# Reading an antibody interface on DNA polymerase III subunit delta

The target is DNA polymerase III subunit delta from Lewinellaceae, possibly one domain of it.

Target sequence: MLPFNLIGQPERSDALARLSPARDLPLLVVYYGELSRRAFLQRILAAAGYRDPGTELHLLEWPLDQPLDLAGLVRELAVTKVILFGYDPGRLGLHFEVANYFPLQLGGVRYLLADSLEFIEQTKEAGDSRAAGALWNAVKQGFTRKQ

Starting antibody, with each chain numbered sequentially from its own first residue: VH: EVQLVQSGAEVKKPGASVKVSCKASGYSLYYAEIYWVRQAPGQGLEWIGEIVQIISLENFNEKFKSRATLTVDTSTSTAYLELSSLRSEDTAVYYCARDIEDNYWGQGTLVTVSS VL: DIQMTQSPSSLSASVGDRVTITCKASQNIVYNLAWFQQKPGKAPKGLIRSTDILESGVPSRFSGSGSGTDFTLTISSLQPEDFATYYCQQQYGGILTFGQGTKVEIK

Predicted complex (target, then binder):
């Protein structure tokens, strides 16, 4: 159908369909991976004060190899904070260079790029907590529920 | 209100171990961090490490990693620092602290290591 | 590890003076810098988090500024209760480090 190809980014419509219709939640978290990585993520969010992530933030599982108009999604959701696990910002339609765990304020939205959940958990289990520590320190500095 | 109360002063010989306790009230140690700092007499502050129980995070200053153990007992709301193979330069006041959204410190525990 | 260097190591000042303490990080830490105050025989007290956010109950004469590697704590009009040692701490990496401290003494 020509109209679909001309008018839309079906990836954003698919992302919105996976999310709550709420437009007053402060945080969008985007990740990929297996269900076991979700449990670890939920524990991080609970430590940050998000005890019920299903109602207190937008949690999006998105394929690593699929592009997304993240800027449009962020505007539609009206979030003020975004955490991205293991993504290249360019693949998500963001045109900035920033290191992991180096927060960026852009257009009224605070962005945090992190390693993948798999990398963070695997290195922690192998006795190297530096990535998990960096994630936690970045989260507590600007991404808690009260911020 | 959040309060951190530490165990009393300790005197140890070189080569021994010490276990300092930090009892929390006013919040759950399962969900929150505790970190540990020490201060040798007349010296500055030195970060030892942190523990965030719910994510199984234990993160250390490399200087202490081989000798320090951080644990939390959620049933008693108590965090612990254990430091082994003590030396005279480990003589210090040891503090526990919480630093998420608000900043709270224990009163400190003096550990003296002498022959 | 990220090294933190404070300047000066000590200073003498009078009540009412404007006091400035600097802290330099060995690498870019964005805004992840905290300031602590410690009086003799007491535990440290958090003053400022995230470069410029005052902790609860901290007087407005305290302020922080900077970004990247260069950070400043300012006391706009020194009061008698402000004579203390001040520490910066980087909070960016997985390993947190303090500066060596700056002692503020009465002139």
């Amino acid at each position: 159908m020509l109209p679909f190809n001309l008018i839309g980014q079906p990836e954003r419509s698919d992302a919105l369909a996976r999310l709550s219709p709420a437009r007053d939640l402060p945080l969008l978290v985007v990740y990929y991976g297996e269900l076991s990585r979700r449990a670890f993520l939920q524990r991080i969010l609970a430590a940050a004060g998000y005890r019920d992530p299903g109602t207190e933030l937008h949690l999006l599982e998105w394929p690593l190899d699929q592009p997304l108009d993240l800027a449009g999604l962020v505007r539609e959701l009206a979030v003020t904070k975004v955490i991205l696990f293991g993504y290249d910002p360019g693949r998500l339609g963001l045109h900035f260079e920033v290191a992991n765990y180096f927060p960026l304020q852009l257009g009224g939205v605070r962005y945090l790029l992190a390693d993948s959940l798999e990398f963070i958990e695997q290195t922690k289990e192998a006795g190297d907590s530096r990535a998990a520590g960096a994630l936690w320190n970045a989260v507590k500095q600007g991404f808690t529920r009260k911020q | 209100e959040v309060q951190l109360v530490q165990s009393g002063a300790e005197v140890k010989k070189p080569g021994a171990s010490v276990k300092v306790s930090c009892k929390a009230s006013g919040y759950s140690l399962y969900y929150a961090e505790i970190y540990w700092v020490r201060q040798a007499p007349g010296q500055g502050l030195e970060w030892i490490g942190e523990i965030v129980q719910i994510i199984s995070l234990e993160n250390f200053n490399e200087k202490f990693k081989s000798r320090a153990t951080l644990t939390v007992d959620t049933s008693t709301s108590t965090a612990y620092l254990e430091l082994s193979s003590l030396r005279s330069e480990d003589t210090a006041v040891y503090y526990c602290a919480r630093d998420i959204e608000d900043n709270y410190w224990g009163q400190g525990t003096l550990v003296t290591v002498s022959s | 590890d990220i090294q933190m260097t404070q300047s000066p190591s000590s200073l003498s000042a009078s009540v009412g003076d404007r006091v400035t303490i600097t802290c330099k990080a060995s690498q870019n830490i964005v805004y992840n810098l905290a300031w602590f105050q410690q009086k003799p025989g007491k535990a440290p007290k958090g003053l400022i988090r995230s470069t410029d956010i005052l902790e609860s109950g901290v007087p407005s004469r305290f302020s922080g500024s900077g970004s990247g590697t260069d950070f400043t704590l300012t006391i706009s009009s020194l009061q008698p209760e402000d004579f203390a040692t001040y520490y910066c701490q980087q909070q960016y990496g997985g390993i947190l480090t303090f500066g060596q401290g700056t002692k503020v003494e009465i002139k």

Every structure and every effect described here was computed by a structure prediction model; nobody has measured binding.

## Heavy-chain Y31D, E58Q and I100D

In the starting design, heavy-chain Y31 in CDR-H1 rests against the target's A46 and R51. E58 in CDR-H2 makes a backbone hydrogen bond to S129, and I100 in CDR-H3 lies against W136, K140 and T144. What happens if Y31 and I100 both become aspartate while E58 becomes glutamine?

The variant ranks far worse, so the starting design remains the working design. Q58 keeps the backbone bond, but D31 and D100 both lose lasting touch with the target. A likely reason is that a short, charged side chain cannot replace the greasy surface of tyrosine or isoleucine, though the edits were made together.

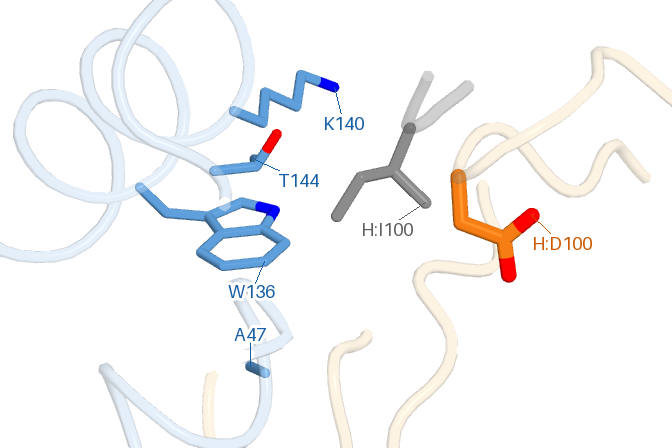
Heavy-chain I100D near the target's A47, W136, K140 and T144, with the old side chain in gray, the new one in orange and the target's residues in blue. Dashes in these pictures mark polar contacts in a single prediction; the text follows the consensus of the predictions, so the two can differ.

## Heavy-chain Y31E and S56D, light-chain Y92F

Here heavy-chain Y31 becomes glutamate instead. S56 in CDR-H2, which makes only slight contact with the target's K124, becomes aspartate. Light-chain Y92 in CDR-L3, whose side chain hydrogen-bonds to the backbone of N100, becomes phenylalanine. Do two new acids and a lost hydroxyl add up to a gain?

The prediction shows hardly any difference, and the working design is kept. E31 forms a salt bridge with R51, D56 forms one with K124, and F92 settles against Y101 and F102. Perhaps the new charge pairs and aromatic contact roughly offset the lost tyrosine contacts.

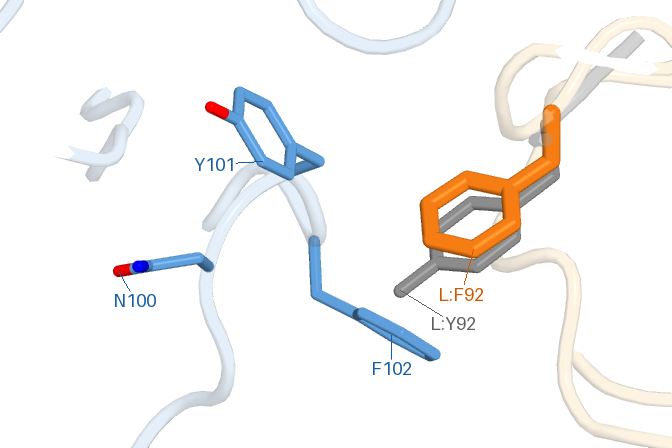
Light-chain Y92F near the target's N100, Y101 and F102.

## Light-chain N28I and Y92F

Light-chain Y92F returns, now beside N28I in CDR-L1. N28 only grazes the target's F102. Would you expect a greasier light chain to matter?

This variant ranks better and becomes the working design. F92 now lies against F102, while I28 itself has no lasting contact. The whole pose shifts: heavy-chain E50 gains a salt bridge with K140, and E33 trades its hydrogen bond to W136 for packing against that residue. An aromatic ring at 92 suits F102, but the contacts don't show how much either edit contributes.

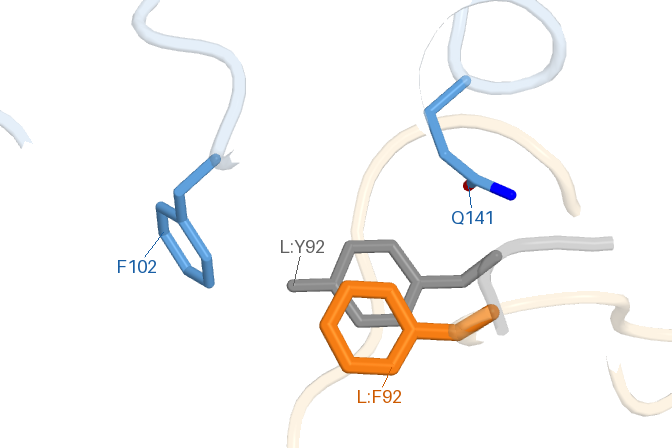
Light-chain Y92F near the target's F102 and Q141, with the old binder laid onto the new pose.

## Heavy-chain I55V, S56A and D102E

In the working design, heavy-chain I55 in CDR-H2 packs against the target's R43, I44 and W136 and makes a backbone hydrogen bond to K124. S56 also bonds to K124 through its backbone, and D102 in CDR-H3 forms a salt bridge with K146. Can three such modest edits, each to a similar or smaller residue, do harm?

They are expected to hurt, and none is kept. V55 no longer reaches W136, and E102 loses the salt bridge, while A56 keeps its backbone bond. Nearby, E101 also loses its salt bridge with R51. Valine's smaller side chain may simply cover less of the target.

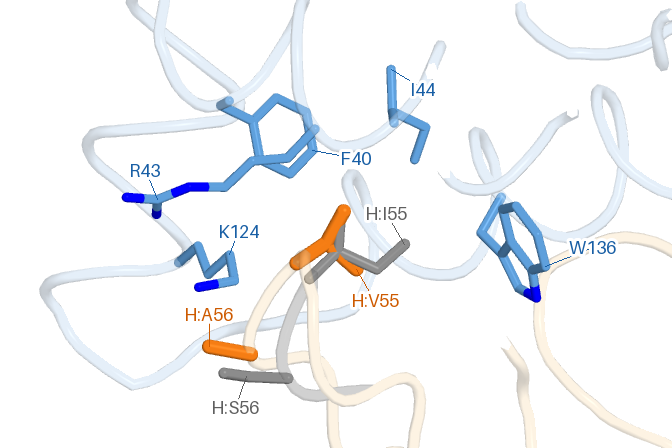
Heavy-chain I55V and S56A near the target's F40, R43, I44, K124 and W136.

## Heavy-chain E33F and I54W, light-chain Y31L

Heavy-chain E33 touches the target's W136, and I54 packs against R43 and A47. Light-chain Y31 in CDR-L1 covers P103, R110 and Q141, and its side chain hydrogen-bonds to the backbone of Q105. Is more bulk on the heavy chain worth a smaller residue on the light chain?

The variant comes out behind in the prediction, so the working design stands. F33 adds contact with K140 and W54 adds I44, but neighboring I55 lets go of R43 and I44. L31 loses both Q141 and the bond to Q105. One plausible reading is that the large tryptophan crowds I55, though the three edits can't be separated.

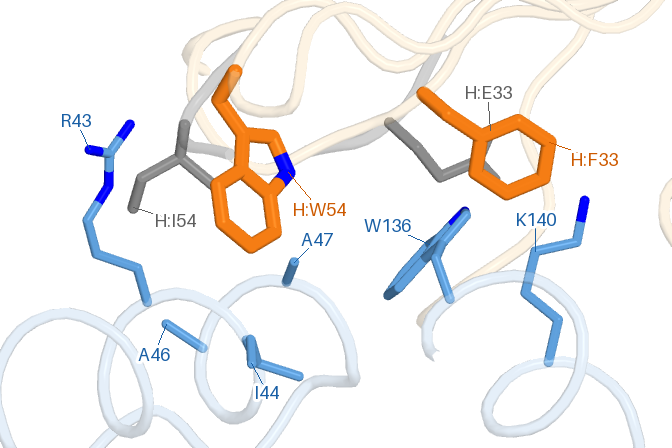
Heavy-chain I54W and E33F near the target's R43, I44, A46, A47, W136 and K140.

## Light-chain I28N and Q91S

This variant restores asparagine at light-chain 28, where isoleucine has no lasting contact, and shortens Q91 in CDR-L3. Q91 hydrogen-bonds to the target's K140 through its side chain and to Q141 through its backbone. Does a shorter polar residue do the same job?

It ranks worse, and the working design is unchanged. N28 now touches F102, and S91 still bonds to Q141, but the link to K140 is gone. Serine is probably too short to serve both neighbors, although the return of N28 may also play a part.

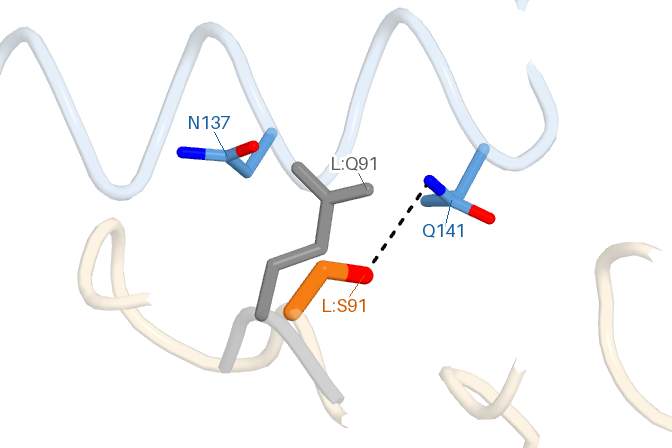
Light-chain Q91S near the target's N137 and Q141, with the old binder laid onto the new pose.

## Light-chain Y31W, N32S and Q91S

Light-chain Y31 becomes tryptophan, Q91 becomes serine again, and N32, whose side chain hydrogen-bonds to the backbone of the target's K140, also becomes serine. Can a larger ring make up for two shortened polar residues?

Not according to the prediction: the variant is expected to hurt and is set aside. W31 does spread across P103, L104, Q105 and R110. S32, however, exchanges its bond for packing against Q141, and S91 again loses K140. The shortened residues may cost more than the ring adds.

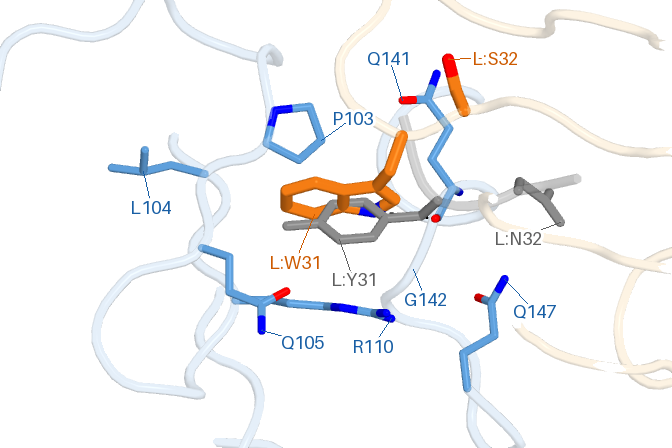
Light-chain Y31W and N32S near the target's P103, L104, Q105, R110, Q141, G142 and Q147.

## Heavy-chain L57N and I100V, light-chain F92I

Heavy-chain L57 in CDR-H2 packs against the target's A132, G133 and W136. I100 covers A48, W136, K140 and T144, and light-chain F92 sits on F102. What if all three become smaller or more polar?

The predicted loss is large, and the working design stays. N57 touches only S129, V100 keeps only W136, and I92 has no lasting contact. Less nonpolar surface at three points is the likely cause, with no way to rank them.

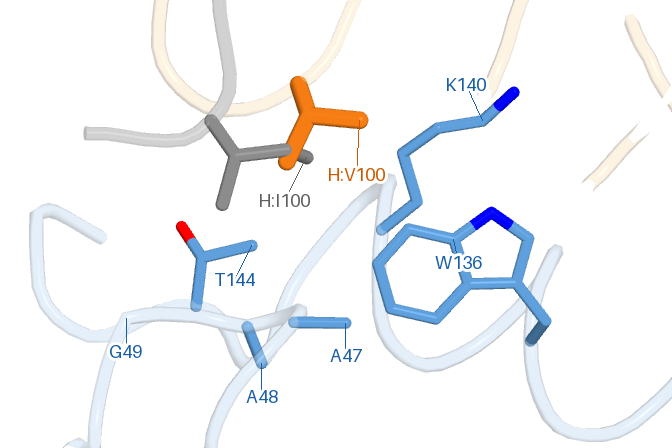
Heavy-chain I100V near the target's A47, A48, G49, W136, K140 and T144.

## Heavy-chain E101V, light-chain Y31F

Heavy-chain E101 in CDR-H3 touches the target's G49 and forms a salt bridge with R51. Light-chain Y31 has the contacts described earlier, including the bond to Q105. How much do one acid and one hydroxyl matter?

Very little, it seems: the variant ranks level with the working design, which is retained. V101 loses the salt bridge but gains a backbone hydrogen bond to K146. F31 gives up the Q105 bond yet still covers P103, R110 and Q141, which suggests the ring matters more than the hydroxyl.

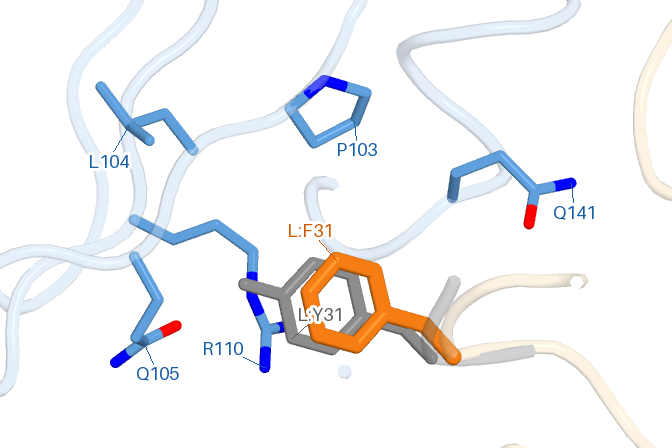
Light-chain Y31F near the target's P103, L104, Q105, R110 and Q141.

## Light-chain N32R and L96V

Now light-chain N32, with its bond to the backbone of the target's K140, becomes arginine, and L96 in CDR-L3, which just grazes K140, becomes valine. Is a longer, charged side chain welcome here?

The variant comes out behind, and neither edit is carried forward. R32 packs against Q141 but loses the bond to K140, while V96 has no lasting contact. Placing positive charge near a lysine is a plausible drawback.

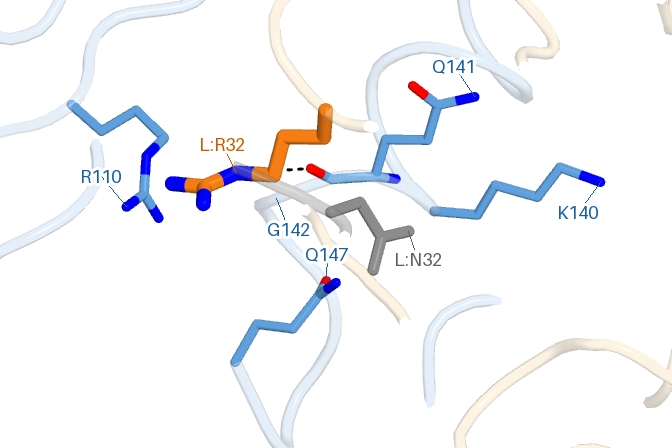
Light-chain N32R near the target's R110, K140, Q141, G142 and Q147.

## Heavy-chain I55V, light-chain V30L and Q91K

Heavy-chain I55V is tried again, this time with light-chain Q91K and with V30L in CDR-L1, where V30 lightly touches the target's F102 and Q141. Could lysine take over from Q91 beside K140?

This variant ranks far worse, so the working design holds. The model finds no placement it can trust, so the contacts cannot explain the result. Like charges at K91 and K140 could contribute, but that is only an inference.

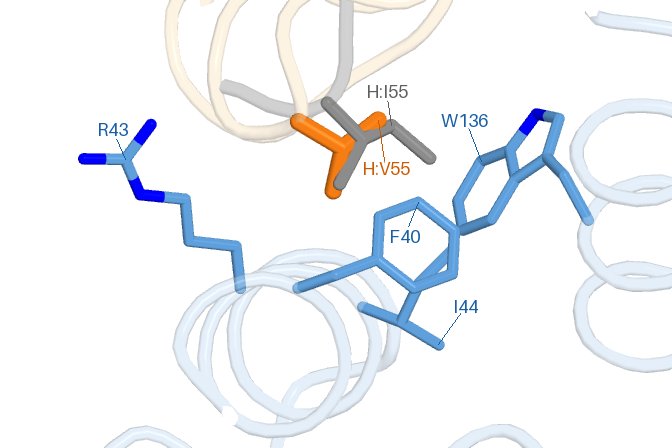
Heavy-chain I55V near the target's F40, R43, I44 and W136.

## Heavy-chain N59S and I100T, light-chain R49W

Heavy-chain N59 in CDR-H2 hydrogen-bonds to the target's N137, I100 has its four contacts, and light-chain R49, in the framework, packs against K146. What follows from N59S, I100T and R49W?

The variant ranks worse and is dropped. S59 loses its contact, and T100 keeps A48 and T144 but not W136 or K140. W49 does add Q147. Threonine is more polar than isoleucine, which may suit this nonpolar contact less well.

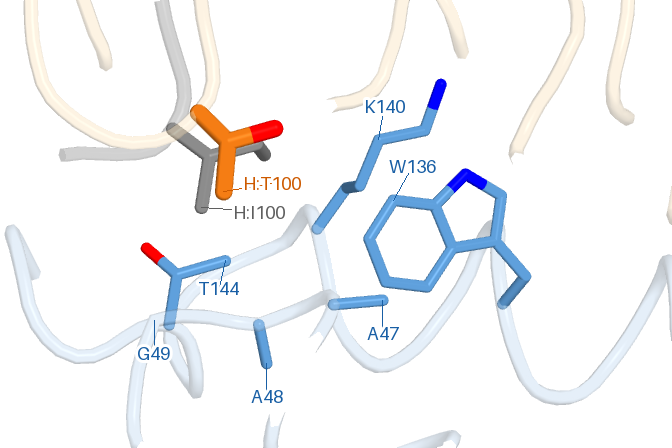
Heavy-chain I100T near the target's A47, A48, G49, W136, K140 and T144.

## Heavy-chain S56D and L57F, light-chain Y31W

Three positions seen before now change together: heavy-chain S56, with its backbone bond to the target's K124; L57, against A132, G133 and W136; and light-chain Y31. Do an acid and two larger rings fit?

The variant comes out ahead and becomes the working design. D56 forms a salt bridge with K124. F57 keeps G133 and W136, and W31 spreads over P103, L104, Q105, R110 and Q141. Opposite charges and broader aromatic contact are a reasonable explanation, with the credit shared.

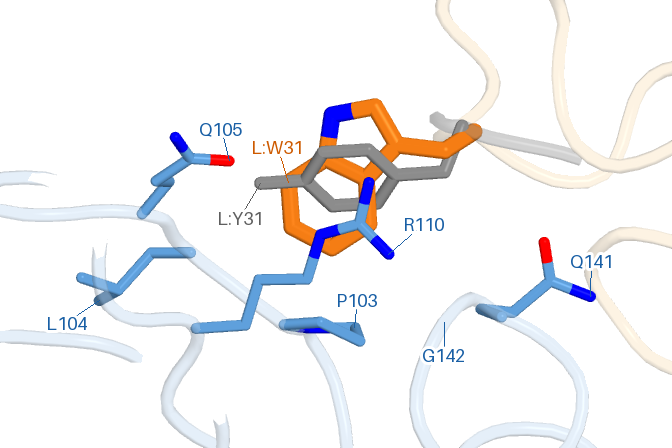
Light-chain Y31W near the target's P103, L104, Q105, R110, Q141 and G142.

## Heavy-chain I55Q and I100Y, light-chain F92M

Heavy-chain I55 and I100 still rest on their nonpolar contacts, and light-chain F92 now touches both F102 and Q141 of the target. If aromatic rings serve elsewhere, does I100Y work alongside I55Q and F92M?

The prediction says it hurts, and the working design is kept. Y100 moves away from W136, K140 and T144 to A47, G49 and R51. Q55 loses R43, M92 loses Q141, and the D56 salt bridge disappears. Tyrosine may be too large for the place isoleucine fills.

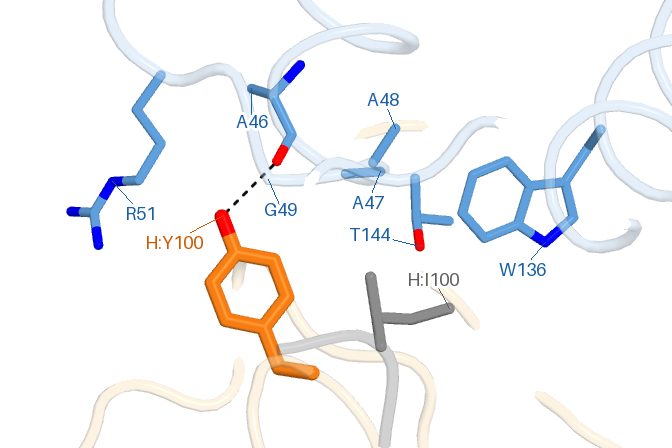
Heavy-chain I100Y near the target's A46, A47, A48, G49, R51, W136 and T144.

## Light-chain I28N, W31Y and Q91S

Finally, light-chain I28 and W31 return to their starting residues, and Q91, still bonded to the target's K140 and Q141, becomes serine. Is the design indifferent to going back?

It ranks worse, so the working design stands. Y31 no longer touches L104 or Q105, S91 loses K140, and N28 gains F102. The smaller ring and shorter polar side chain probably cover less, though the edits are not separated.

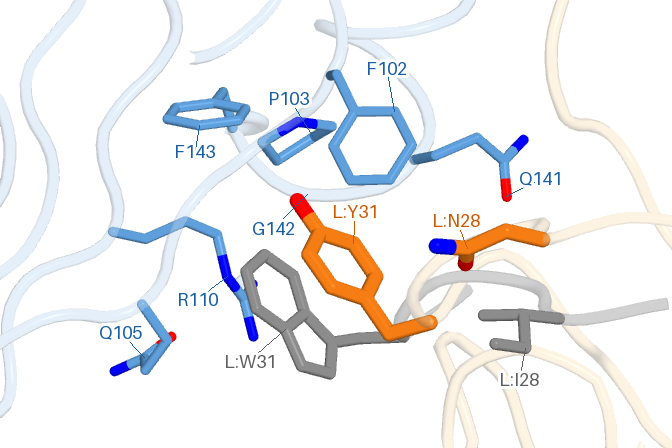
Light-chain W31Y and I28N near the target's F102, P103, Q105, R110, Q141, G142 and F143.

## The best-ranked design

The best design overall is the one with heavy-chain S56D and L57F and light-chain N28I, Y31W and Y92F. It ranks far better than the start in the prediction.

Its sequence: VH: EVQLVQSGAEVKKPGASVKVSCKASGYSLYYAEIYWVRQAPGQGLEWIGEIVQIIDFENFNEKFKSRATLTVDTSTSTAYLELSSLRSEDTAVYYCARDIEDNYWGQGTLVTVSS VL: DIQMTQSPSSLSASVGDRVTITCKASQIIVWNLAWFQQKPGKAPKGLIRSTDILESGVPSRFSGSGSGTDFTLTISSLQPEDFATYYCQQQFGGILTFGQGTKVEIK

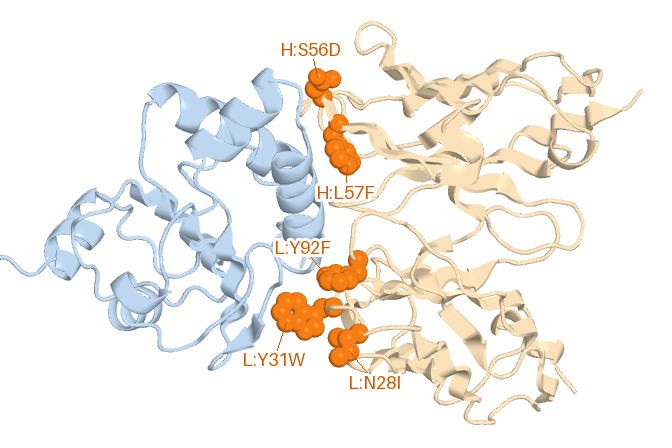
The whole complex, with the target in pale blue, the binder in pale orange and the side chains that differ from the start as orange spheres.

## What this target wants from a binder

The predictions favor a nonpolar heavy-chain core facing the target's W136. Isoleucine is the safest choice at 55 and 100: every variant that replaced either one ranked worse, though always with other edits present. At 57, large nonpolar residues look suitable, and asparagine appears only in a poor variant.

Around that core, acids suit the target's basic residues. D56 can pair with K124, E50 and E33 with K140, and E101 with R51 and R145. Not every pair is essential, since E101V came with no clear change.

On the light chain, aromatic residues are favored at 31, over P103 and R110, and at 92, against F102. Q91 and N32 are best left alone, because every variant that changed them fell behind. The benefit of I28 remains uncertain, as it makes no lasting contact.

What to avoid, then, is charge or lost bulk in the nonpolar core, added positive charge near K140, and shortened polar residues where the light chain meets K140 and Q141.